# Exploring a nanobody's interface with a NifU domain

The surface we are looking at is a stretch of helix, flanked by loops and a short strand, with charged side chains lying close to hydrophobic ones. It belongs to a NifU N-terminal domain-containing protein from an Opitutae bacterium, and our binder is a nanobody. Every structure and binding outcome here comes from computation, with nothing measured.

The target: MAFNALEDPIHREILEEHARSPRCQKFLDSFTHSANWISEKTGNRCEVTANINNQIVRDIYFKSQGSALSIACGSIMCCEVKGMATREVKNLCFSLSEYVLKGTEFSLFGDLEVYRTIIRFSERHDCSLLCWRALEKSLNH

The starting nanobody: DVQLQASGGGSVQAGGSLRLSCVASQNILFLISIGWYRQVPGSQRERVALITDDVIDYAGSVEGRFTISRDNAKNSIYLQMNNLKPEDSAVYYCRAFLRGEYWGQGTQVTVSS

In silico complex, binder last:
């Protein structure tokens, strides 16, 4: 199973549930922001579409062509980011990447707590950040 | 690291008013955002009002009845809640964002019919 190596049973359950039943995995017909990201390492792709109004993420969707982990992480991303201000989201994209790749301290919240487990598996870092990179790109146009 | 202290909750009859206060341990001008959330047991927390720079956003259910304000000199924000309804009953939390989320302890608001 894609998540059997994860030792934290709570974090594994969260990731498995999001992979089996991803929230927000579809296209928006109408959107204000969109981007895709293709990993240079794997060729995997995530696309993000969002409606942003009054600097608030009103709706957000993703579509990932990648691992079960990238789908789970995209689902978690959309759930946590919906309703946030764009400046919060830009900071979150940067801070999460710095936490995962460099161990820079950052206050994880909600289902993002699974990244405390993911950080220990360097081979999984790229797919865990795939959709976050698409999101960050969409906010920068 | 941001510490937040919220106060001002209580019980009130429908149609009444309450004012919540939140004091931050850091200069609130350096936060990405600061605002108010609420939670009814068994539900996810809901954004009520948020300040990001000079932009304020309200949940539709409270717009026109609630007003968020800040006092930069006191590192404080306030939530003036007018025309309260029973569905406004919840635990209210002050929240800040800087490098992640920081939450104050909740203050209970109870609105009776």
């Amino acid at each position: 199973m894609a998540f059997n190596a994860l030792e934290d049973p709570i974090h594994r359950e969260i990731l498995e549930e999001h992979a089996r039943s991803p929230r927000c995995q579809k296209f928006l017909d109408s959107f204000t922001h969109s981007a895709n990201w293709i990993s240079e390492k794997t060729g995997n792709r995530c696309e993000v579409t969002a409606n942003i109004n009054n600097q608030i993420v009103r709706d957000i969707y993703f579509k990932s062509q990648g691992s079960a982990l990238s789908i789970a992480c995209g689902s978690i991303m959309c759930c946590e980011v919906k309703g946030m201000a764009t400046r919060e989201v830009k900071n979150l994209c940067f801070s999460l990447s710095e936490y995962v790749l460099k161990g820079t301290e950052f206050s994880l919240f909600g289902d993002l707590e699974v990244y405390r487990t993911i950080i220990r598996f360097s081979e999984r870092h790229d797919c865990s950040l795939l959709c976050w990179r698409a999101l960050e790109k969409s906010l920068n146009h | 690291d941001v510490q937040l202290q919220a106060s001002g909750g209580g019980s009130v009859q429908a149609g009444g008013s309450l004012r919540l206060s939140c004091v931050a341990s850091q200069n609130i001008l350096f936060l990405i955002s600061i605002g108010w959330y609420r939670q009814v047991p068994g539900s996810q927390r809901e954004r009520v009002a948020l300040i990001t720079d000079d932009v304020i956003d309200y949940a539709g259910s409270v717009e026109g009845r609630f007003t968020i304000s800040r006092d930069n000199a006191k590192n404080s924000i306030y939530l003036q809640m007018n025309n309260l309804k029973p569905e406004d009953s919840a635990v209210y939390y002050c929240r800040a964002f800087l490098r992640g989320e920081y939450w104050g302890q909740g203050t209970q608001v109870t609105v009776s019919s």

Numbering is sequential along each chain, without an antibody scheme. Substitutions are always in the binder, and we compare each mutant with the baseline, the best design so far.

## Leucine 98 to phenylalanine

We begin in CDR3, where Leu98 has no steady target contact. If it becomes phenylalanine, predicted binding goes up, and this mutant becomes the baseline.

The ring only grazes target Asn91, while binder Thr52 loses contact with target Ala85. That hardly explains the gain, though the ring may help shape the loop.

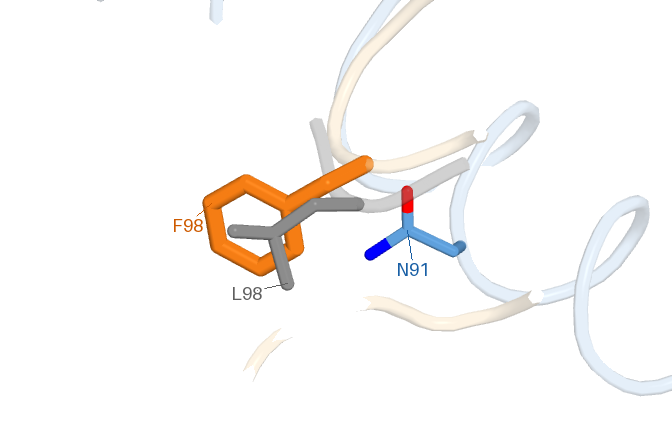
Leucine 98 to phenylalanine near Asn91, with the old side chain gray, the new one orange and target residues blue. Here and below, any dashes link polar atoms that lie close in one sampled model; only those that persist from model to model count as bonds in the text.

## Phenylalanine 97 to asparagine, tyrosine 102 to tryptophan

Next door, Phe97 nestles among target Met84, Glu88, Asn91, Leu92 and Phe109, while Tyr102 rests on target Ser107. The binder bearing asparagine and tryptophan here is predicted to engage far less tightly than the baseline.

No reliable binding arrangement emerges. A small amide is probably a poor filler for that partly hydrophobic hollow, but the tryptophan could contribute too.

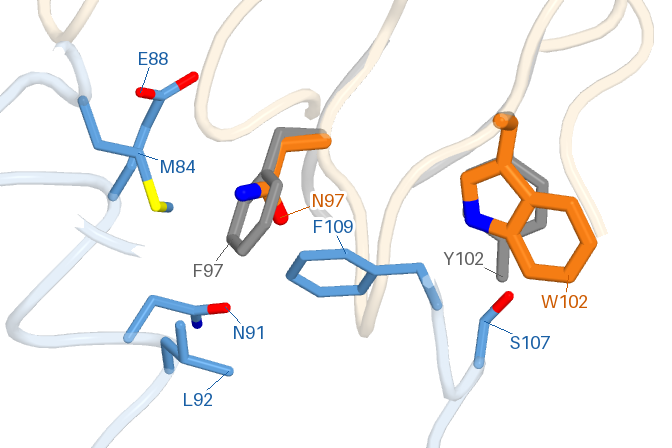
Asn97 and Trp102, overlaid on the baseline pose, with target Met84, Leu92, Ser107 and Phe109.

## Glycine 100 to leucine, tyrosine 102 to lysine

Gly100 skims target Phe106, Ser107 and Phe109, and Tyr102 leans on Ser107. When we assess leucine and lysine in their places, the modelled binder falls far short of the baseline.

Its placement is uncertain. The loop may need glycine's flexibility, tyrosine's ring, or both.

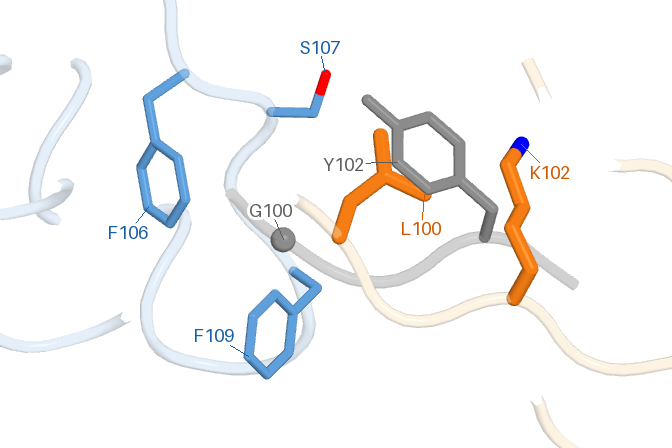
Leu100 and Lys102 near target Phe106, Ser107 and Phe109.

## Leucine 50 to proline

Over in CDR2, Leu50 lightly touches target Ile56, Ala85 and Glu88. If we put proline there, predicted binding goes down.

Proline makes no steady contact. Binder Thr52 gains packing on target Ala85 and Arg87, but framework Arg47 loses its hydrogen bond to the target's Gly83 backbone, and binder Asp57 its salt bridge to target Arg58. Proline's constrained backbone may shift this whole edge.

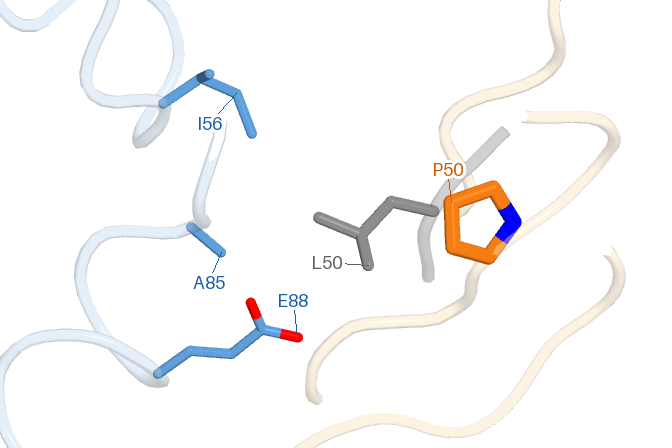
Leucine 50 to proline near target Ile56, Ala85 and Glu88.

## Phenylalanine 97 to serine, glycine 100 to phenylalanine

This mutant removes the ring lying against target Met84, Leu92 and Phe109, and adds one where Gly100 skims the target's loop. It is predicted to engage much less tightly than the baseline.

We get no trustworthy pose. Serine may leave a cavity, and the new ring may crowd the loop.

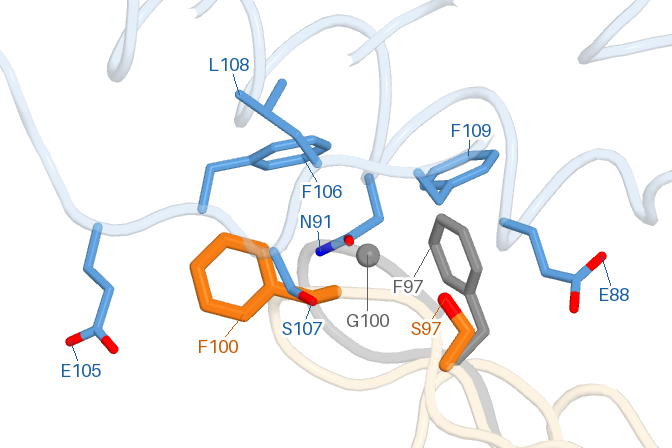
Ser97 and Phe100, overlaid on the baseline pose, with target Glu88, Asn91 and Glu105 through Phe109.

## Arginine 99 to asparagine

Arg99 packs against target Ser95, and its backbone hydrogen-bonds to target Asn91 and the Ser107 backbone. With asparagine here, the modelled binder performs about like the baseline, so we keep arginine.

Asn99 trades those contacts for a hydrogen bond to Ser95 and packing on target Phe106. Binder Tyr102 leaves Ser107, while the binder's Ile56 backbone bonds to target Asn54. Gains and losses seem to cancel.

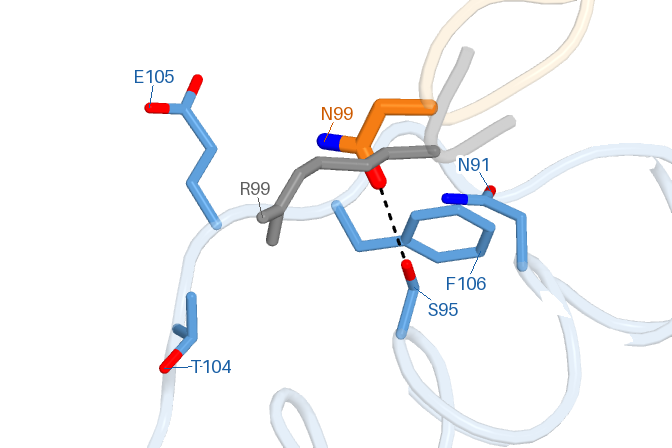
Arginine 99 to asparagine near target Asn91, Ser95 and Phe106.

## Isoleucine 32 to valine, arginine 99 to lysine

In CDR1, Ile32 lies against target Arg87, Glu88 and Asn91, while Arg99 in CDR3 touches Asn91, Ser95 and Ser107. If we apply both substitutions, predicted binding rises, and we carry both forward.

Valine and lysine retain their predecessors' contacts. Slimmer side chains might fit more comfortably, but the contacts offer no explanation, and neither substitution can take the credit alone.

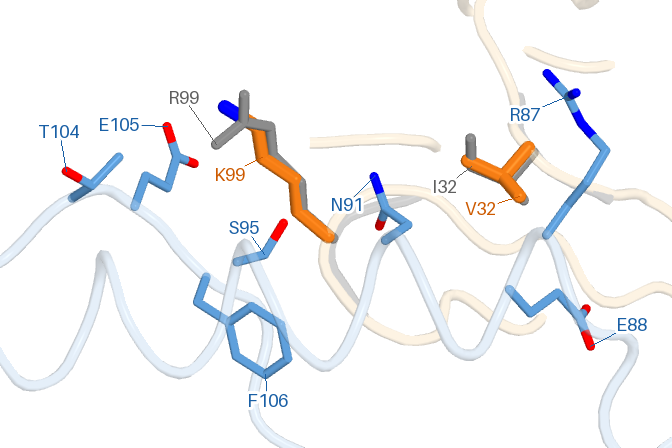
Val32 and Lys99 with target Arg87, Glu88, Asn91, Ser95 and Phe106.

## Aspartate 53 to tyrosine

Asp53, in CDR2, forms a salt bridge with target Arg87. The binder bearing tyrosine here is expected to engage far less tightly than the baseline.

No convincing complex is found. Tyrosine removes a negative charge and adds bulk, and either could be unwelcome beside this arginine.

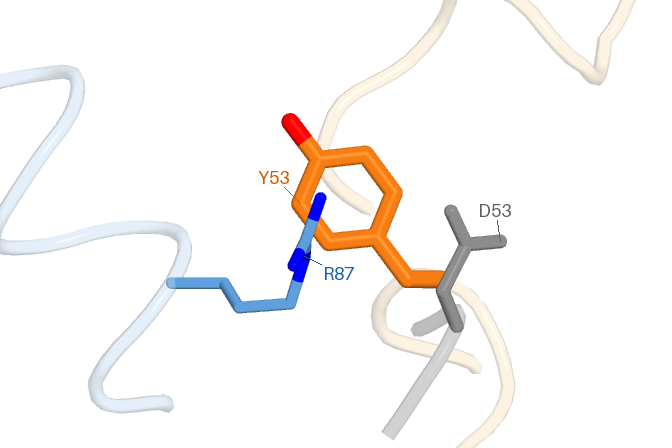
Aspartate 53 to tyrosine, overlaid on the baseline pose, beside target Arg87.

## Serine 33 to histidine

Ser33, in CDR1, sits against target Glu88 and hydrogen-bonds to it. When we assess histidine, the modelled binder badly underperforms the baseline.

Its position is unresolved. Histidine can donate a hydrogen bond too, so I suspect the ring is too large for this spot.

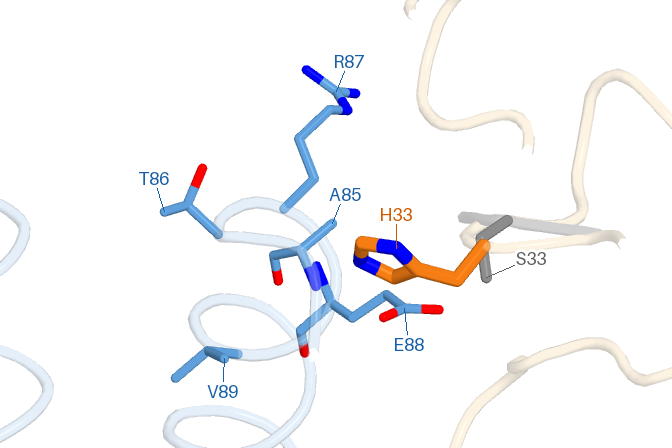
Serine 33 to histidine, overlaid on the baseline pose, with target Ala85 through Val89.

## Lysine 99 to arginine, glutamate 101 to methionine

Lys99 touches target Asn91, Ser95 and Ser107. Glu101 bonds to Ser107 through its backbone and packs against target Phe109. If we restore arginine and introduce methionine, predicted binding goes up, giving us a new baseline.

Arg99 adds packing on target Phe106. Met101 keeps glutamate's contacts and adds a backbone-to-backbone bond with Ser107. Elsewhere, binder Val55 meets target Gln55, and binder Asp53 loses its bridge to Arg87. Methionine plausibly suits an aromatic neighbour better than a carboxylate does, though we never see it introduced alone.

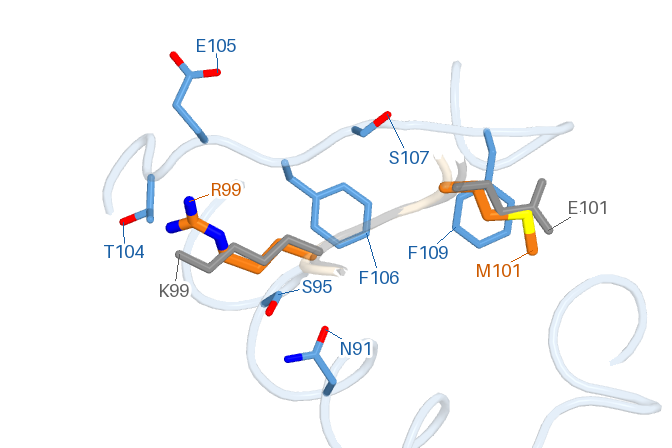
Arg99 and Met101 with target Asn91, Ser95, Phe106, Ser107 and Phe109.

## Glycine 100 to proline, tyrosine 102 to leucine

Gly100 still brushes the target's loop around Ser107, the residue Tyr102 rests on. The binder bearing proline and leucine is predicted to engage much less tightly than the baseline.

It finds no dependable pose. Proline may forbid a bend that glycine allows, although losing tyrosine could also matter.

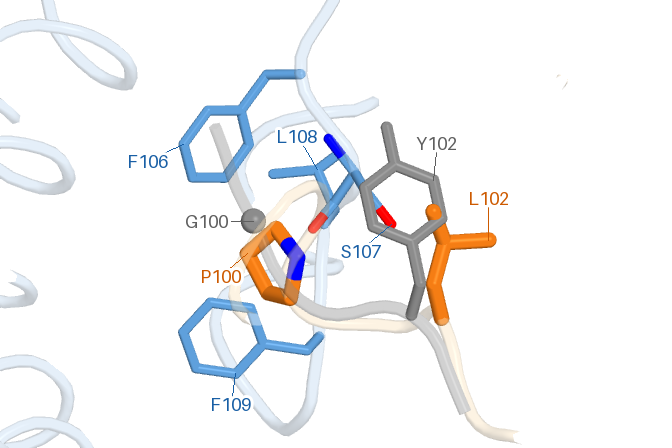
Pro100 and Leu102, overlaid on the baseline pose, with target Phe106 through Phe109.

## Arginine 99 to serine

Arg99 now packs on target Ser95 and Phe106, with backbone bonds to Asn91 and Ser107. With serine here, the modelled binder underperforms the baseline.

Ser99 keeps the backbone bonds and hydrogen-bonds to Ser95, but the packing disappears, and binder Phe97 loses target Leu92. Asparagine, which reached Phe106, was tolerated earlier, so packing may matter more here than positive charge.

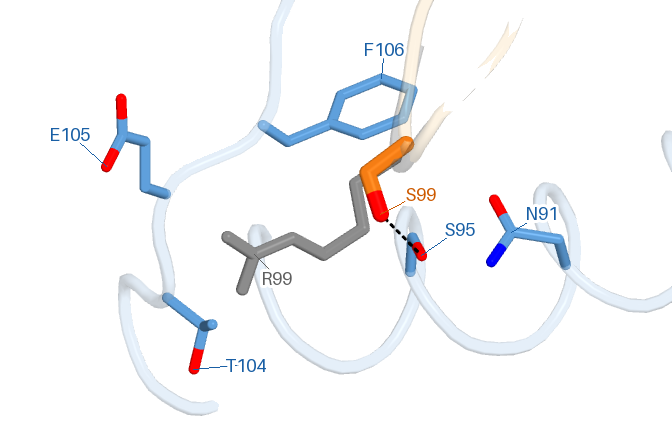
Arginine 99 to serine near target Asn91, Ser95 and Phe106.

## Phenylalanine 97 to lysine

We return to Phe97, in its hollow lined by target Met84, Leu92 and Phe109. If lysine replaces it, predicted binding drops sharply.

No credible pose remains, even with target Glu88 nearby as a potential charge partner. This substitution comes alone, supporting the inference that the hollow prefers a large hydrophobic group.

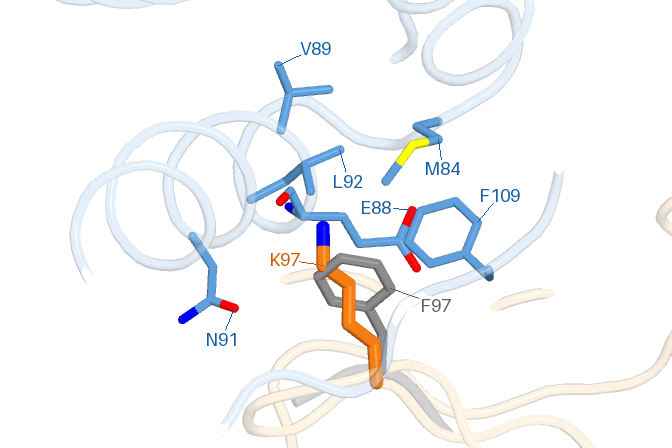
Phenylalanine 97 to lysine, overlaid on the baseline pose, with target Met84, Glu88, Leu92 and Phe109.

## Leucine 50 to serine, aspartate 57 to arginine

Leu50 now packs against target Glu88, while Asp57 touches target Ile56 and pairs with Arg58. The binder bearing serine and arginine is predicted to engage far less tightly than the baseline.

Ser50 has no steady contact. Arg57 keeps Ile56 and bonds to the target's Asn54 backbone, but the salt bridge is gone. Binder Asp53 takes over from binder Asp54 in bridging to target Arg87. Lost packing and a positive charge near Arg58 are both plausible costs.

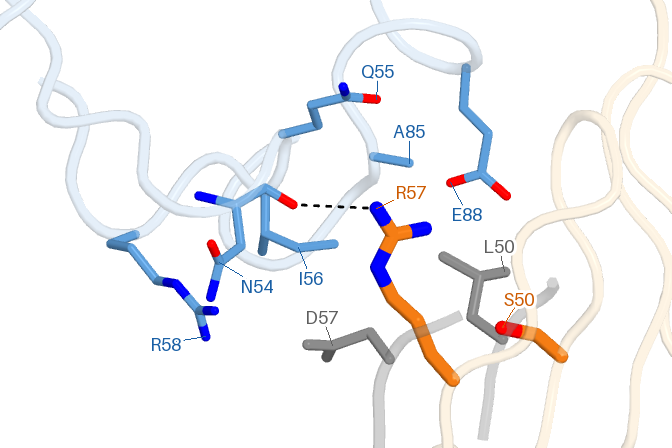
Ser50 and Arg57 with target Asn54, Ile56, Arg58 and Glu88.

## Aspartate 54 to glutamate, glycine 100 to aspartate

Binder Asp54 packs against target Arg87 and forms a salt bridge with it, while Gly100 skims the target's loop. When we assess this pair of substitutions, the modelled binder trails the baseline by a wide margin.

Glu54 merely grazes target Gln55, leaving binder Asp53 to pair with Arg87. Asp100 packs on target Phe106 and Ser107 and bonds to the Ser107 backbone. But binder Phe97 loses target Phe109, and binder Val32 and Arg99 lose Asn91. The new contacts may come at the price of unseating their neighbours.

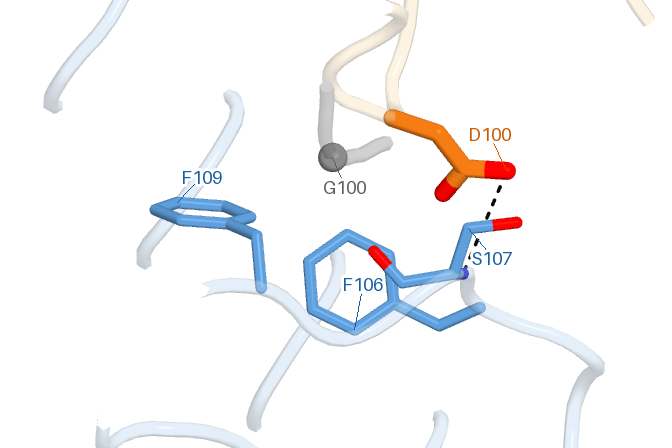
Glycine 100 to aspartate near target Phe106, Ser107 and Phe109.

## Aspartate 53 to glutamate, aspartate 57 to glutamate, arginine 99 to lysine

Asp53 only brushes target Arg87 in this baseline, Asp57 pairs with target Arg58, and Arg99 packs on target Ser95 and Phe106. If we apply all three substitutions, predicted binding goes up, and we keep them.

Glu53 packs against Arg87 and forms a salt bridge. Glu57 preserves aspartate's contacts, and Lys99 keeps its backbone bonds and Ser95 but gives up Phe106. Binder Arg47 also no longer sits close to the like-charged Arg58. Longer acids may reach the arginines more comfortably, though we cannot separate the three contributions.

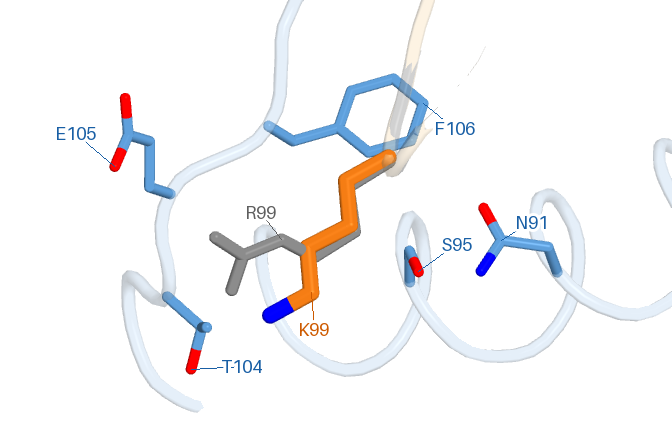
Arginine 99 to lysine near target Asn91, Ser95 and Phe106.

## The design and its target

That mutant is our best overall, with a confidently modelled interface and predicted binding far better than at the start. It carries Val32, Glu53, Glu57, Phe98, Lys99 and Met101.

Its sequence: DVQLQASGGGSVQAGGSLRLSCVASQNILFLVSIGWYRQVPGSQRERVALITEDVIEYAGSVEGRFTISRDNAKNSIYLQMNNLKPEDSAVYYCRAFFKGMYWGQGTQVTVSS

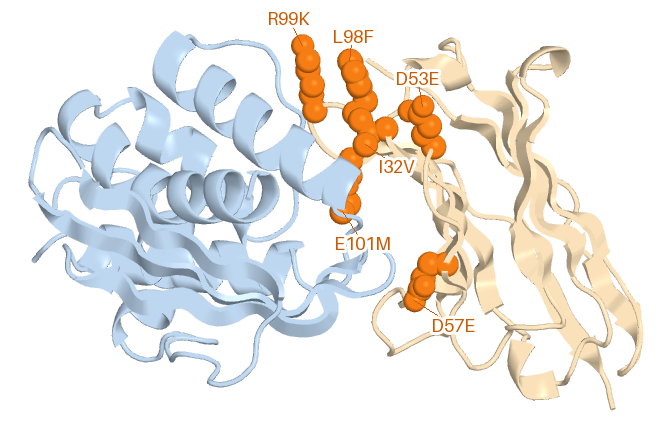
The whole complex, with the target pale blue, the binder pale orange and side chains that differ from the start as orange spheres.

So what does this target want? The predictions favor an aromatic ring at binder position 97, against target Met84, Leu92 and Phe109, with phenylalanine at 98 and methionine at 101 nearby. Position 99 does well with a long side chain, lysine or arginine, as the CDR3 backbone bonds to target Ser107.

Around target Glu88, they favor small Ser33, the salt bridge from binder Arg95, and packing from Val32 and Leu50. Acids suit the target's arginines, with binder Glu53 and Asp54 facing Arg87 and Glu57 facing Arg58.

They argue against bulky rings at 33 and 53, polar or charged residues at 97, proline at 50 and serine at 99. Replacing Gly100 or Tyr102, or reversing the charge at 57, also looks risky, though we have seen those changes only alongside other substitutions.